Antibody substitutions against an Enterococcus minor capsid protein

The target is the Enterococcus minor capsid protein, possibly just one domain of it: MLIQKPPKETLIEEFDYREFLGEGDYNKPRYGESIKVKSVRIDRTPKYTFGSQGKQILFNATVFCYVGLTTPLPEFKEQDMLIFDGREHTVVSAAVFKEPYVDQIYSYEIGVI

The starting antibody Fv, numbered sequentially along each chain, is: VH: EVQLQQSGPVLVKPGASVKISCKASGYTFTKDTMHWVRQSNGKSLEWIGRIYPNNGITSYKHNFKDKASLTVDKSSSTAYMELHSLTSEDSAVYYCARRNLYYWGQGTTLTVSS VL: QAVVTQESALTTSPGETVTLTCRSSTGAVTTDHFVNWVQEKPDHLFTGLIAGTSSRNPGVPARFSGSLIGDKAALTITGAQTEDEAIYFCALWIDLIYVFGGGTKLTVL

Folding the sequences together gives this model.
């Protein structure tokens, strides 16, 4: 049994994506060509964590992508770049969620800074 | 310098399980995905699956979901693949490969004797 | 399941330019497939040459280049060397898995 996904009409946002390809000369990061990822939701509510130094930013935003709705679907990984709201965001968390009864990916939840 | 050092060749009987290791060095192990790939008898490569070492989340090609189990040990920077219920058709060379297939381990030859 | 197809074998000579191709049964190969090119030398020695369609990995000779030509991905070796004799695989990200081509055996005589 597959879990219902959000209506596609509610996934109205997009971002530009560049794959992190490792470091090049002088440890400068290398990025792939920019592609546009469509039909996503972006939650711009910052998430925080608490440590010995007090309140610290965990994510500036969280990006939600859904298999079968979001297109294309890159292999999202830490250090990849997402571009939205006129600025570059670095992926610091790429959580993969699976269907509960079928071994299929359901969605990605991407924390960026 | 990135290196992926795999465990040595394995000979087992049908029905057995085996665990292959891949020790990583020269990069931050927890920040990159690790892929597993096999090559049988000079045939094309087959992607088995991947693991995110940071949180242990895995993804498998459908035909390997009951065949392979991927794990990591962050403290030793080592990825593992356990293969279950082996048959002679699983005889192959198995590789770990770092994100974007840049760096490959040297391969682990698995022979399942009849 | 998607099928990725490569030439089974190609022969070239030192100093010549050779182009290997990689096509998908699902349609045109684009930057959305995140094409990788991998070299296999004797005794199972695998090295990644190209990632992200056209980006050479550090240490890969400049004679190797990746591109899209028509509906296919391409690996071009400009000025082939005898040490380039190897098997070359492409890998495409399709439907959340990597799909490898069958490999092209390049002979340099």
């Amino acid at each position: 049994m597959l879990i219902q996904k959000p209506p596609k009409e509610t996934l109205i946002e997009e971002f530009d994506y560049r794959e992190f390809l490792g470091e090049g000369d002088y440890n400068k990061p290398r990025y792939g060509e920019s592609i546009k990822v469509k039909s996503v939701r972006i939650d711009r509510t910052p998430k925080y964590t608490f440590g010995s130094q007090g309140k610290q930013i965990l994510f500036n935003a969280t990006v939600f992508c859904y298999v079968g709705l979001t297109t294309p679907l890159p292999e999202f990984k830490e250090q990849d770049m997402l571009i939205f709201d006129g600025r570059e965001h670095t992926v610091v968390s790429a959580a993969v969620f699976k269907e509960p009864y079928v071994d299929q990916i359901y969605s990605y939840e991407i924390g960026v800074i | 310098e990135v290196q992926l050092q795999q465990s040595g060749p394995v000979l087992v009987k049908p029905g057995a399980s085996v665990k292959i290791s891949c020790k990583a060095s020269g990069y931050t192990f927890t920040k990159d995905t690790m892929h597993w790939v096999r090559q049988s008898n000079g045939k094309s490569l087959e992607w088995i699956g991947r693991i995110y070492p940071n949180n242990g989340i895995t993804s498998y090609k459908h035909n390997f979901k009951d065949k392979a189990s991927l794990t990591v040990d962050k403290s030793s920077s080592t990825a593992y693949m356990e293969l279950h219920s082996l048959t002679s058709e699983d005889s192959a060379v198995y590789y770990c490969a770092r994100r974007n297939l840049y760096y490959w381990g040297q391969g682990t030859t698995l022979t399942v004797s009849s | 399941q998607a099928v990725v197809t490569q030439e089974s074998a190609l022969t070239t000579s030192p100093g010549e330019t050779v182009t290997l191709t990689c096509r998908s049964s699902t349609g045109a190969v684009t930057t959305d497939h995140f094409v990788n090119w991998v070299q296999e030398k004797p005794d199972h020695l695998f090295t990644g040459l190209i990632a992200g369609t056209s980006s050479r990995n550090p240490g890969v000779p400049a004679r190797f280049s990746g591109s899209l030509i028509g509906d296919k991905a391409a690996l071009t070796i400009t000025g082939a060397q005898t040490e380039d004799e190897a098997i070359y695989f492409c890998a495409l990200w399709i439907d959340l898995i990597y799909v490898f081509g069958g490999g092209t055996k390049l002979t340099v005589l």

All structures and binding changes here are computed, and none is confirmed by measurement.

Round 1. Heavy-chain R99, in CDR-H3, forms a salt bridge with target D80, hydrogen-bonds to the E78 backbone and lies against K77 despite their like charges. Change: R99->N. Predicted effect on the antibody's hold: far looser. No reliable pose emerges, probably because short, neutral asparagine cannot replace the bridge.

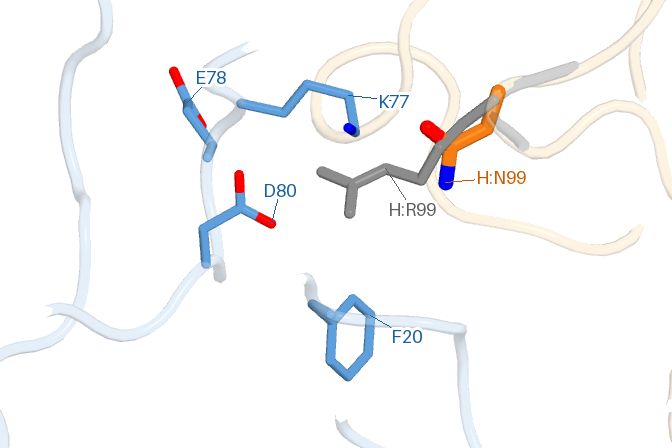
Heavy-chain R99->N overlaid on the parent pose near target F20, K77, E78 and D80, with the old side chain gray, the new one orange and the target blue. These views use one predicted model apiece and draw its polar contacts as dashes; a bond that most other predictions lack is treated as absent in the text.

Round 2. Heavy-chain R50, in CDR-H2, rests against target E75 and pairs with its charge. Following R50->G, the antibody is predicted to bind far less tightly. Its placement becomes uncertain, and glycine presumably leaves E75 short of a positive partner.

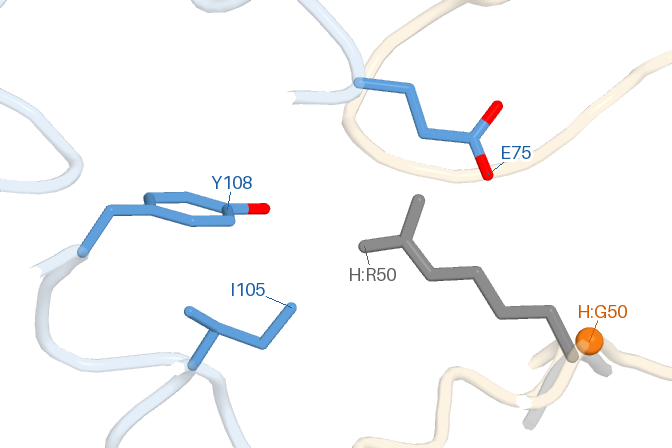
Heavy-chain R50->G on the parent pose, near target E75, I105 and Y108.

Round 3. Heavy-chain T58 hydrogen-bonds through its backbone to target K98. Upon T58->A, the modelled complex forms more readily. Alanine only grazes target D103 and Q104, but heavy-chain D32 gains a salt bridge to target K77, and heavy-chain R99 a hydrogen bond to target Y17. The benefit may therefore be indirect. A58 joins the parent sequence.

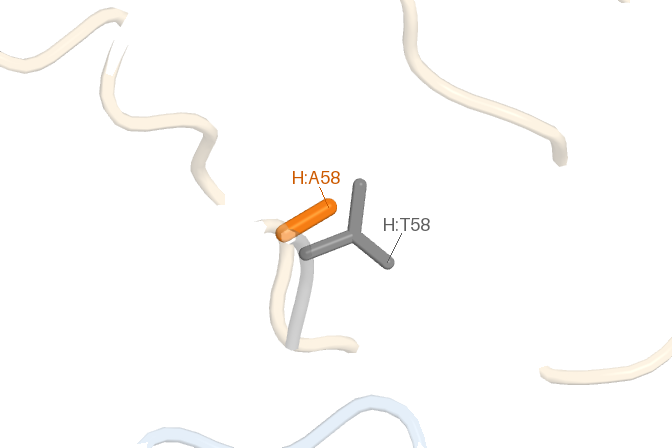
Heavy-chain T58->A, with the earlier binder laid onto the new pose.

Round 4. Heavy-chain R99 now contacts target Y17, E19, E75, K77 and D80, while its neighbor N100 hydrogen-bonds to target E19 and E75. On this prediction, R99->T/N100->S would make binding much weaker. There is no dependable pose. The shorter side chains likely cannot span this polar network, though their effects are inseparable here.

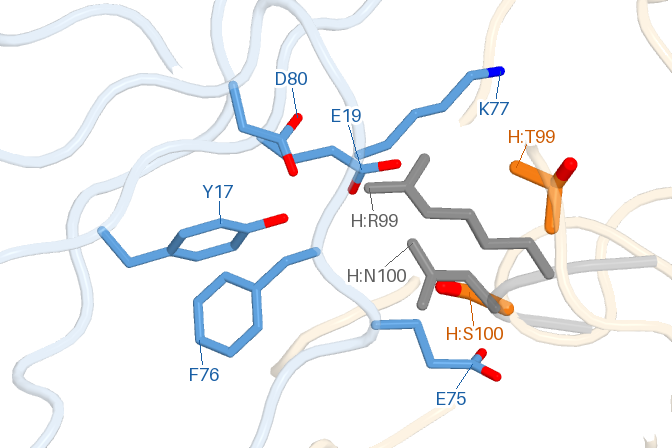
Heavy-chain R99->T/N100->S on the parent pose, near target Y17, E19, E75, F76, K77 and D80.

Round 5. Heavy-chain I57 lies against target V96, F97 and K98, and light-chain F34 against target I35 and P74. Basically, I57->D/F34->W pushes predicted binding sharply downward. The model cannot settle on a complex. A charge on a greasy patch or an oversized ring could each be responsible.

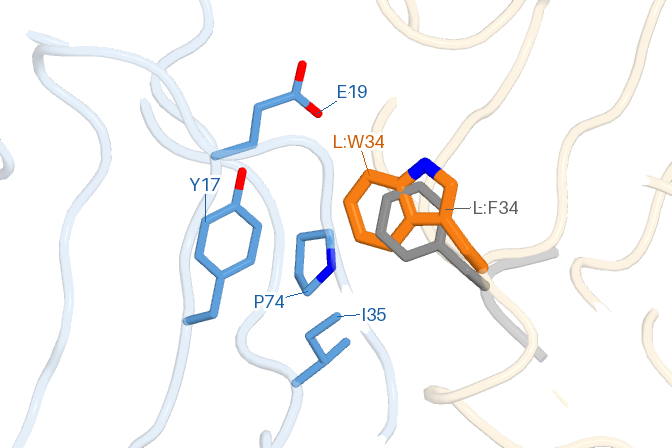
Light-chain F34->W on the parent pose, near target Y17, E19, I35 and P74.

Round 6. We try heavy-chain I57->E/R99->W, replacing the isoleucine beside target V96 and the arginine bridging target E19 and D80. Binding drops steeply, per the model, with no trustworthy pose. Glutamate seems ill-suited to nonpolar packing, and tryptophan offers the acids bulk without charge.

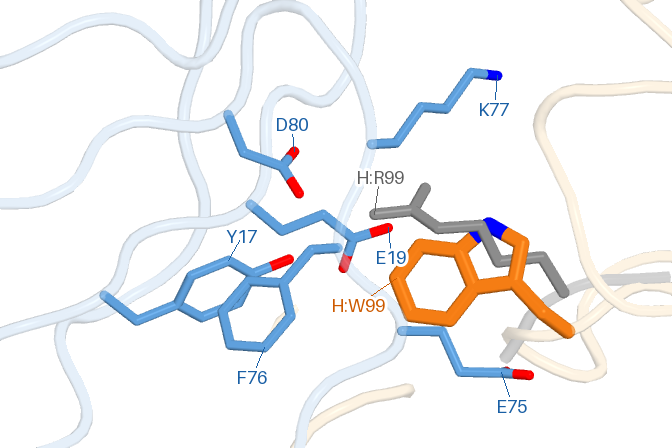
Heavy-chain R99->W on the parent pose, near target Y17, E19, E75, F76, K77 and D80.

Round 7. Heavy-chain N55 hydrogen-bonds to the backbone of target V96, and heavy-chain R99 anchors the polar network. Change: N55->V/R99->A. Predicted effect on the hold: far looser. The pose is unresolved. Valine's side chain cannot hydrogen-bond, but losing the arginine may be explanation enough.

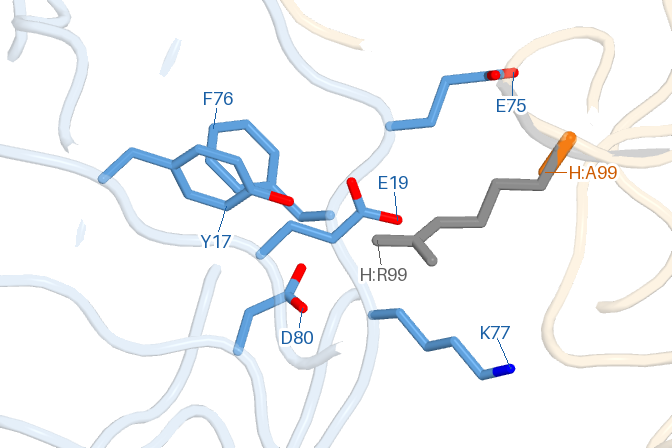
Heavy-chain R99->A on the parent pose, near target Y17, E19, E75, F76, K77 and D80.

Round 8. On the heavy chain, R50 pairs with target E75, S59 touches target I105, and R99 and Y102 both engage target E19. Following R50->K/S59->G/R99->N/Y102->L, the antibody is expected to bind much less tightly. The pose shifts, G59 loses steady contact, and the other three only brush the target. Lysine keeps the charge but not the bridge to E75, although with R99 also gone it cannot be judged alone.

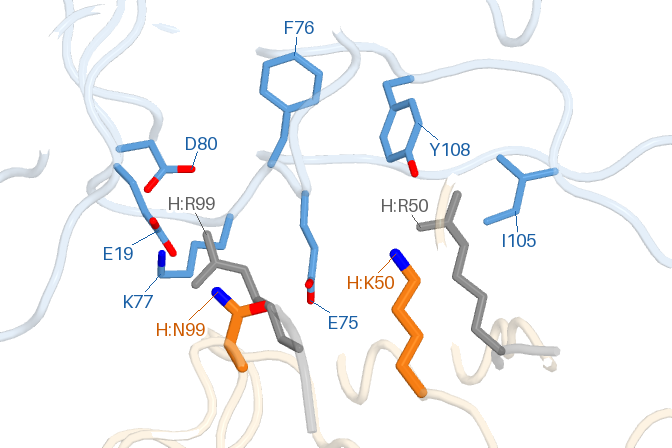
Heavy-chain R50->K/R99->N near target E19, E75, F76, K77, D80, I105 and Y108.

Round 9. Heavy-chain R50 supplies a salt bridge to target E75. Upon R50->W, the modelled complex forms far less readily, and no convincing pose remains. With both tiny glycine and large tryptophan faring badly, this site appears to need arginine's charge and reach.

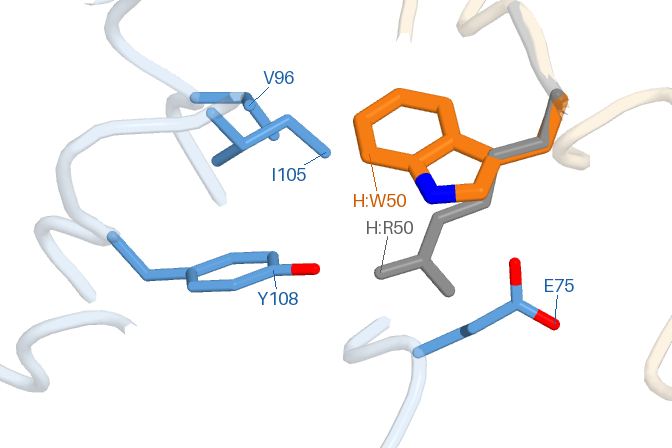
Heavy-chain R50->W on the parent pose, near target E75, V96, I105 and Y108.

Round 10. Heavy-chain S59 sits against target I105. On this prediction, S59->R would make binding much weaker. The antibody has no clear placement, perhaps because a long, charged side chain fits poorly beside that isoleucine.

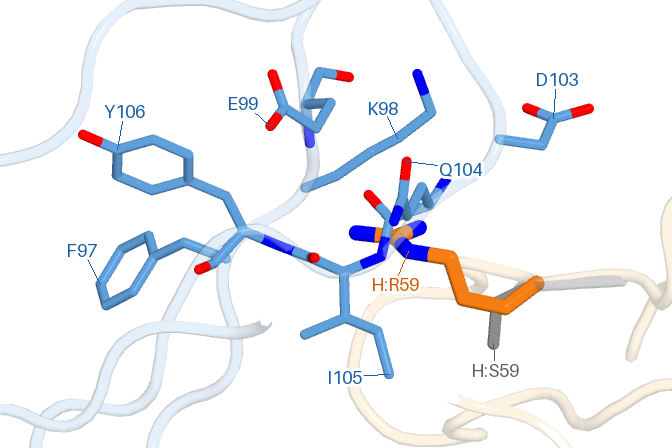
Heavy-chain S59->R on the parent pose, near target F97, K98, E99 and D103 through Y106.

Round 11. Heavy-chain S59 touches target I105, and heavy-chain Y102 hydrogen-bonds to target E19. Light-chain F34 covers target I35 and P74, while light-chain D95 has no steady contact. Basically, heavy-chain S59->N/Y102->R with light-chain F34->L/D95->N pushes predicted binding upward. N59 keeps I105, R102 forms a salt bridge with E19, L34 adds target P72, and N95 stays uninvolved. Heavy-chain D32 loses its bridge to target K77. The new charge pair and leucine's fit are plausible contributors, but neither is isolated. All four enter the parent sequence.

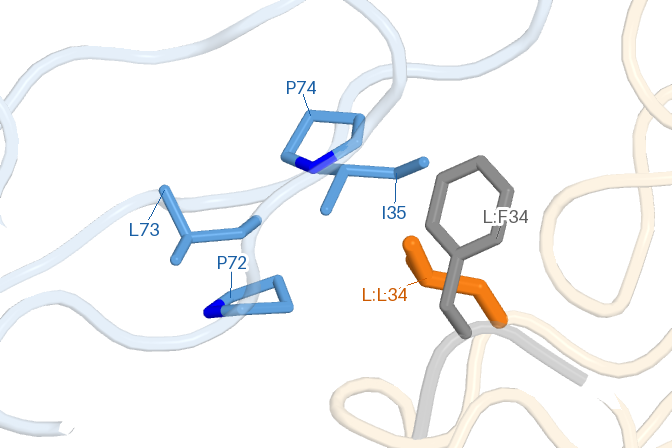
Light-chain F34->L near target I35, P72, L73 and P74.

Round 12. Light-chain I94, in CDR-L3, has no lasting target contact. We try I94->F, and binding holds about steady, per the model. Phenylalanine finds no partner either, which probably explains the indifference. The parent sequence keeps isoleucine.

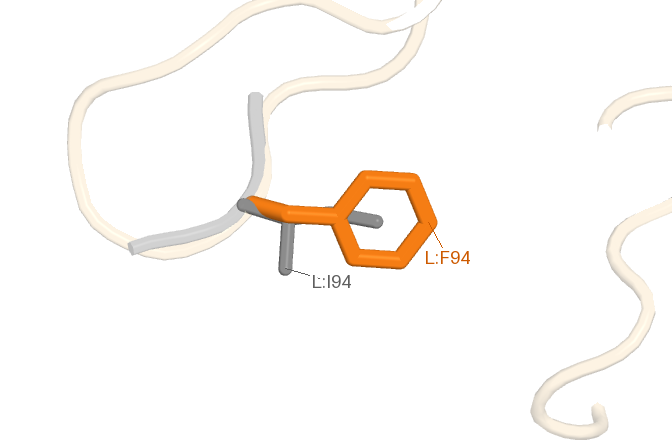
Light-chain I94->F, with no target residue close enough to draw.

Round 13. Heavy-chain D32 now only skims target K77, and light-chain H33 makes no steady contact. Change: heavy-chain D32->Y with light-chain H33->Y. Predicted effect on the hold: tighter. Y32 lies against K77, while Y33 stays off the interface. Heavy-chain R99 also regains bonds to target Y17, E19 and E75. A ring against lysine's hydrocarbon stem may help, though the two substitutions are only tested together. Both carry forward.

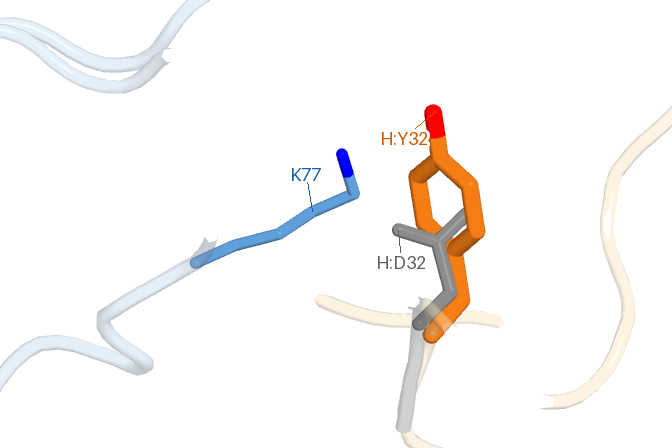
Heavy-chain D32->Y beside target K77.

Round 14. Light-chain I94 still lacks a steady contact in the updated parent sequence. Following I94->F, the antibody is predicted to bind about as tightly as before. The ring grazes target T71, and light-chain D32 trades target K38 and P72 for T71. These shifts seem to cancel, and the substitution is not kept.

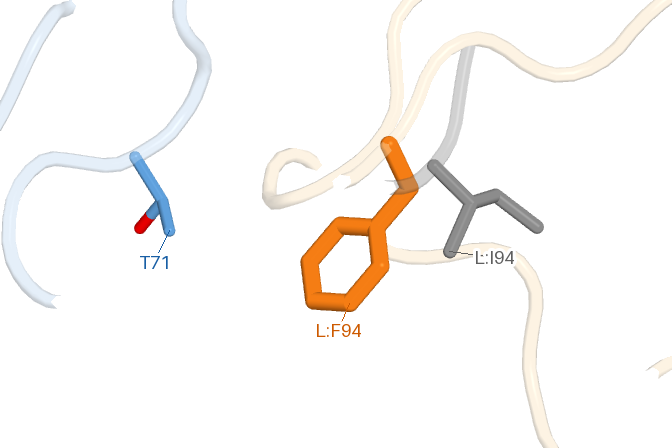
Light-chain I94->F beside target T71.

Round 15. Light-chain N57, in CDR-L2, holds no persistent contact with the target. Upon N57->T, the modelled complex forms about as readily. Threonine makes no contact either, so the exchange likely goes unfelt. N57 stays.

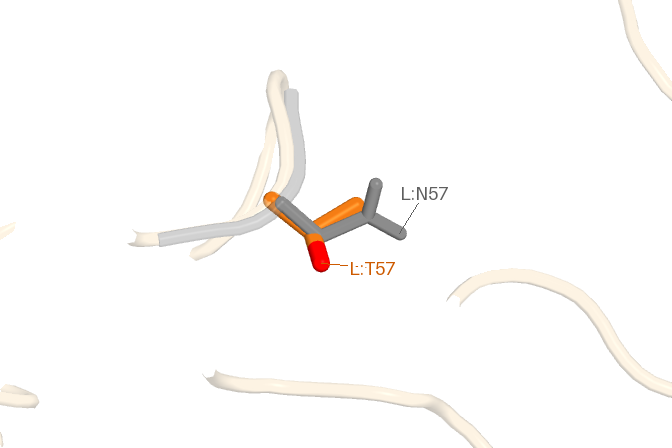
Light-chain N57->T, with no target residue within drawing range.

Round 16. Heavy-chain N100 hydrogen-bonds to target E19 and, through its backbone, to target E75. On this prediction, N100->G would make binding weaker. Glycine loses both bonds, and neighboring R99 loses its bridge to target D80. Asparagine may thus both bind the target and steady the loop, and it is retained.

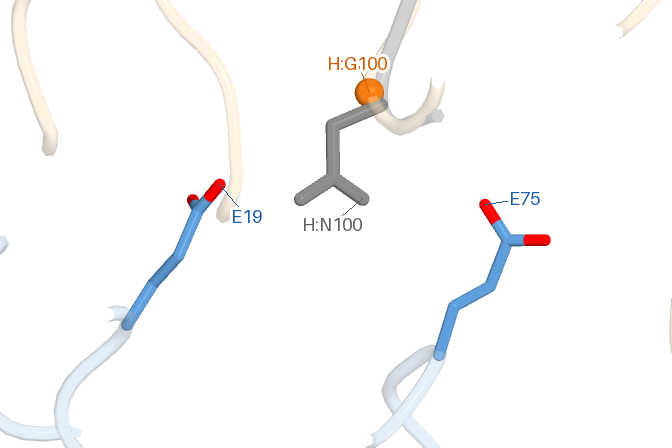
Heavy-chain N100->G near target E19 and E75.

Round 17. Light-chain L96 nestles against target V67, L73 and I105. Basically, L96->I leaves predicted binding about where it is. Isoleucine touches the same three residues, suggesting that either shape suits this hydrophobic patch. The parent sequence keeps leucine.

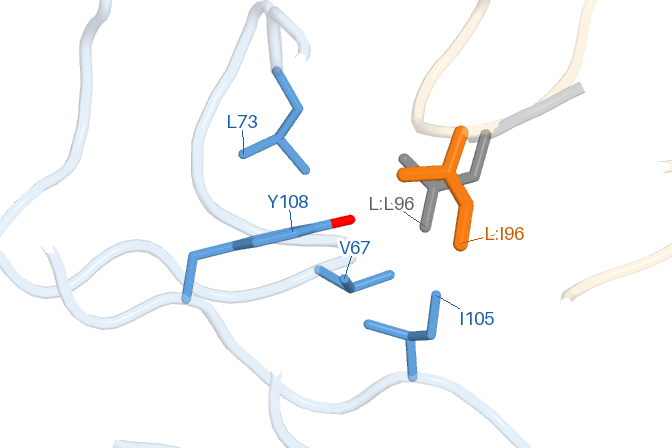
Light-chain L96->I near target V67, L73, I105 and Y108.

The best design is the one from round 13, predicted to bind far better than the start. It carries heavy-chain D32->Y/T58->A/S59->N/Y102->R and light-chain H33->Y/F34->L/D95->N.

Final sequence: VH: EVQLQQSGPVLVKPGASVKISCKASGYTFTKYTMHWVRQSNGKSLEWIGRIYPNNGIANYKHNFKDKASLTVDKSSSTAYMELHSLTSEDSAVYYCARRNLRYWGQGTTLTVSS VL: QAVVTQESALTTSPGETVTLTCRSSTGAVTTDYLVNWVQEKPDHLFTGLIAGTSSRNPGVPARFSGSLIGDKAALTITGAQTEDEAIYFCALWINLIYVFGGGTKLTVL

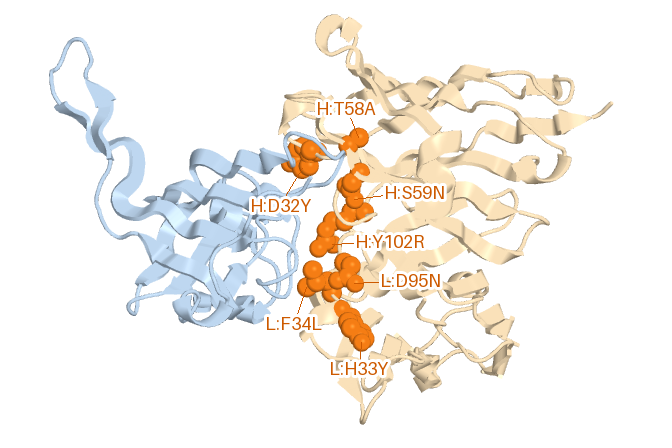
The final complex, with the target pale blue, the antibody pale orange and substituted side chains as orange spheres.

The predictions favor meeting this target's acidic residues with arginines and hydrogen bonds. Heavy-chain R50 pairs with target E75, supported by heavy-chain T33 and H35. Heavy-chain R99 bridges target E19 and D80, with N100 and R102 beside it also engaging E19. Every variant that replaces R50 or R99 has much weaker predicted binding.

Around that core, the predictions favor moderate nonpolar side chains: heavy-chain I57 on target V96, light-chain L34 on target I35, P72 and P74, and leucine or isoleucine at light-chain 96 on target V67, L73 and I105. Alanine is preferred to threonine at heavy-chain 58, and tyrosine at heavy-chain 32 appears to suit target K77.

They argue against arginine at heavy-chain 59, where serine or asparagine fits, and glycine at heavy-chain 100. Acids at heavy-chain 57 and tryptophan at light-chain 34 also look risky, though neither is tested alone.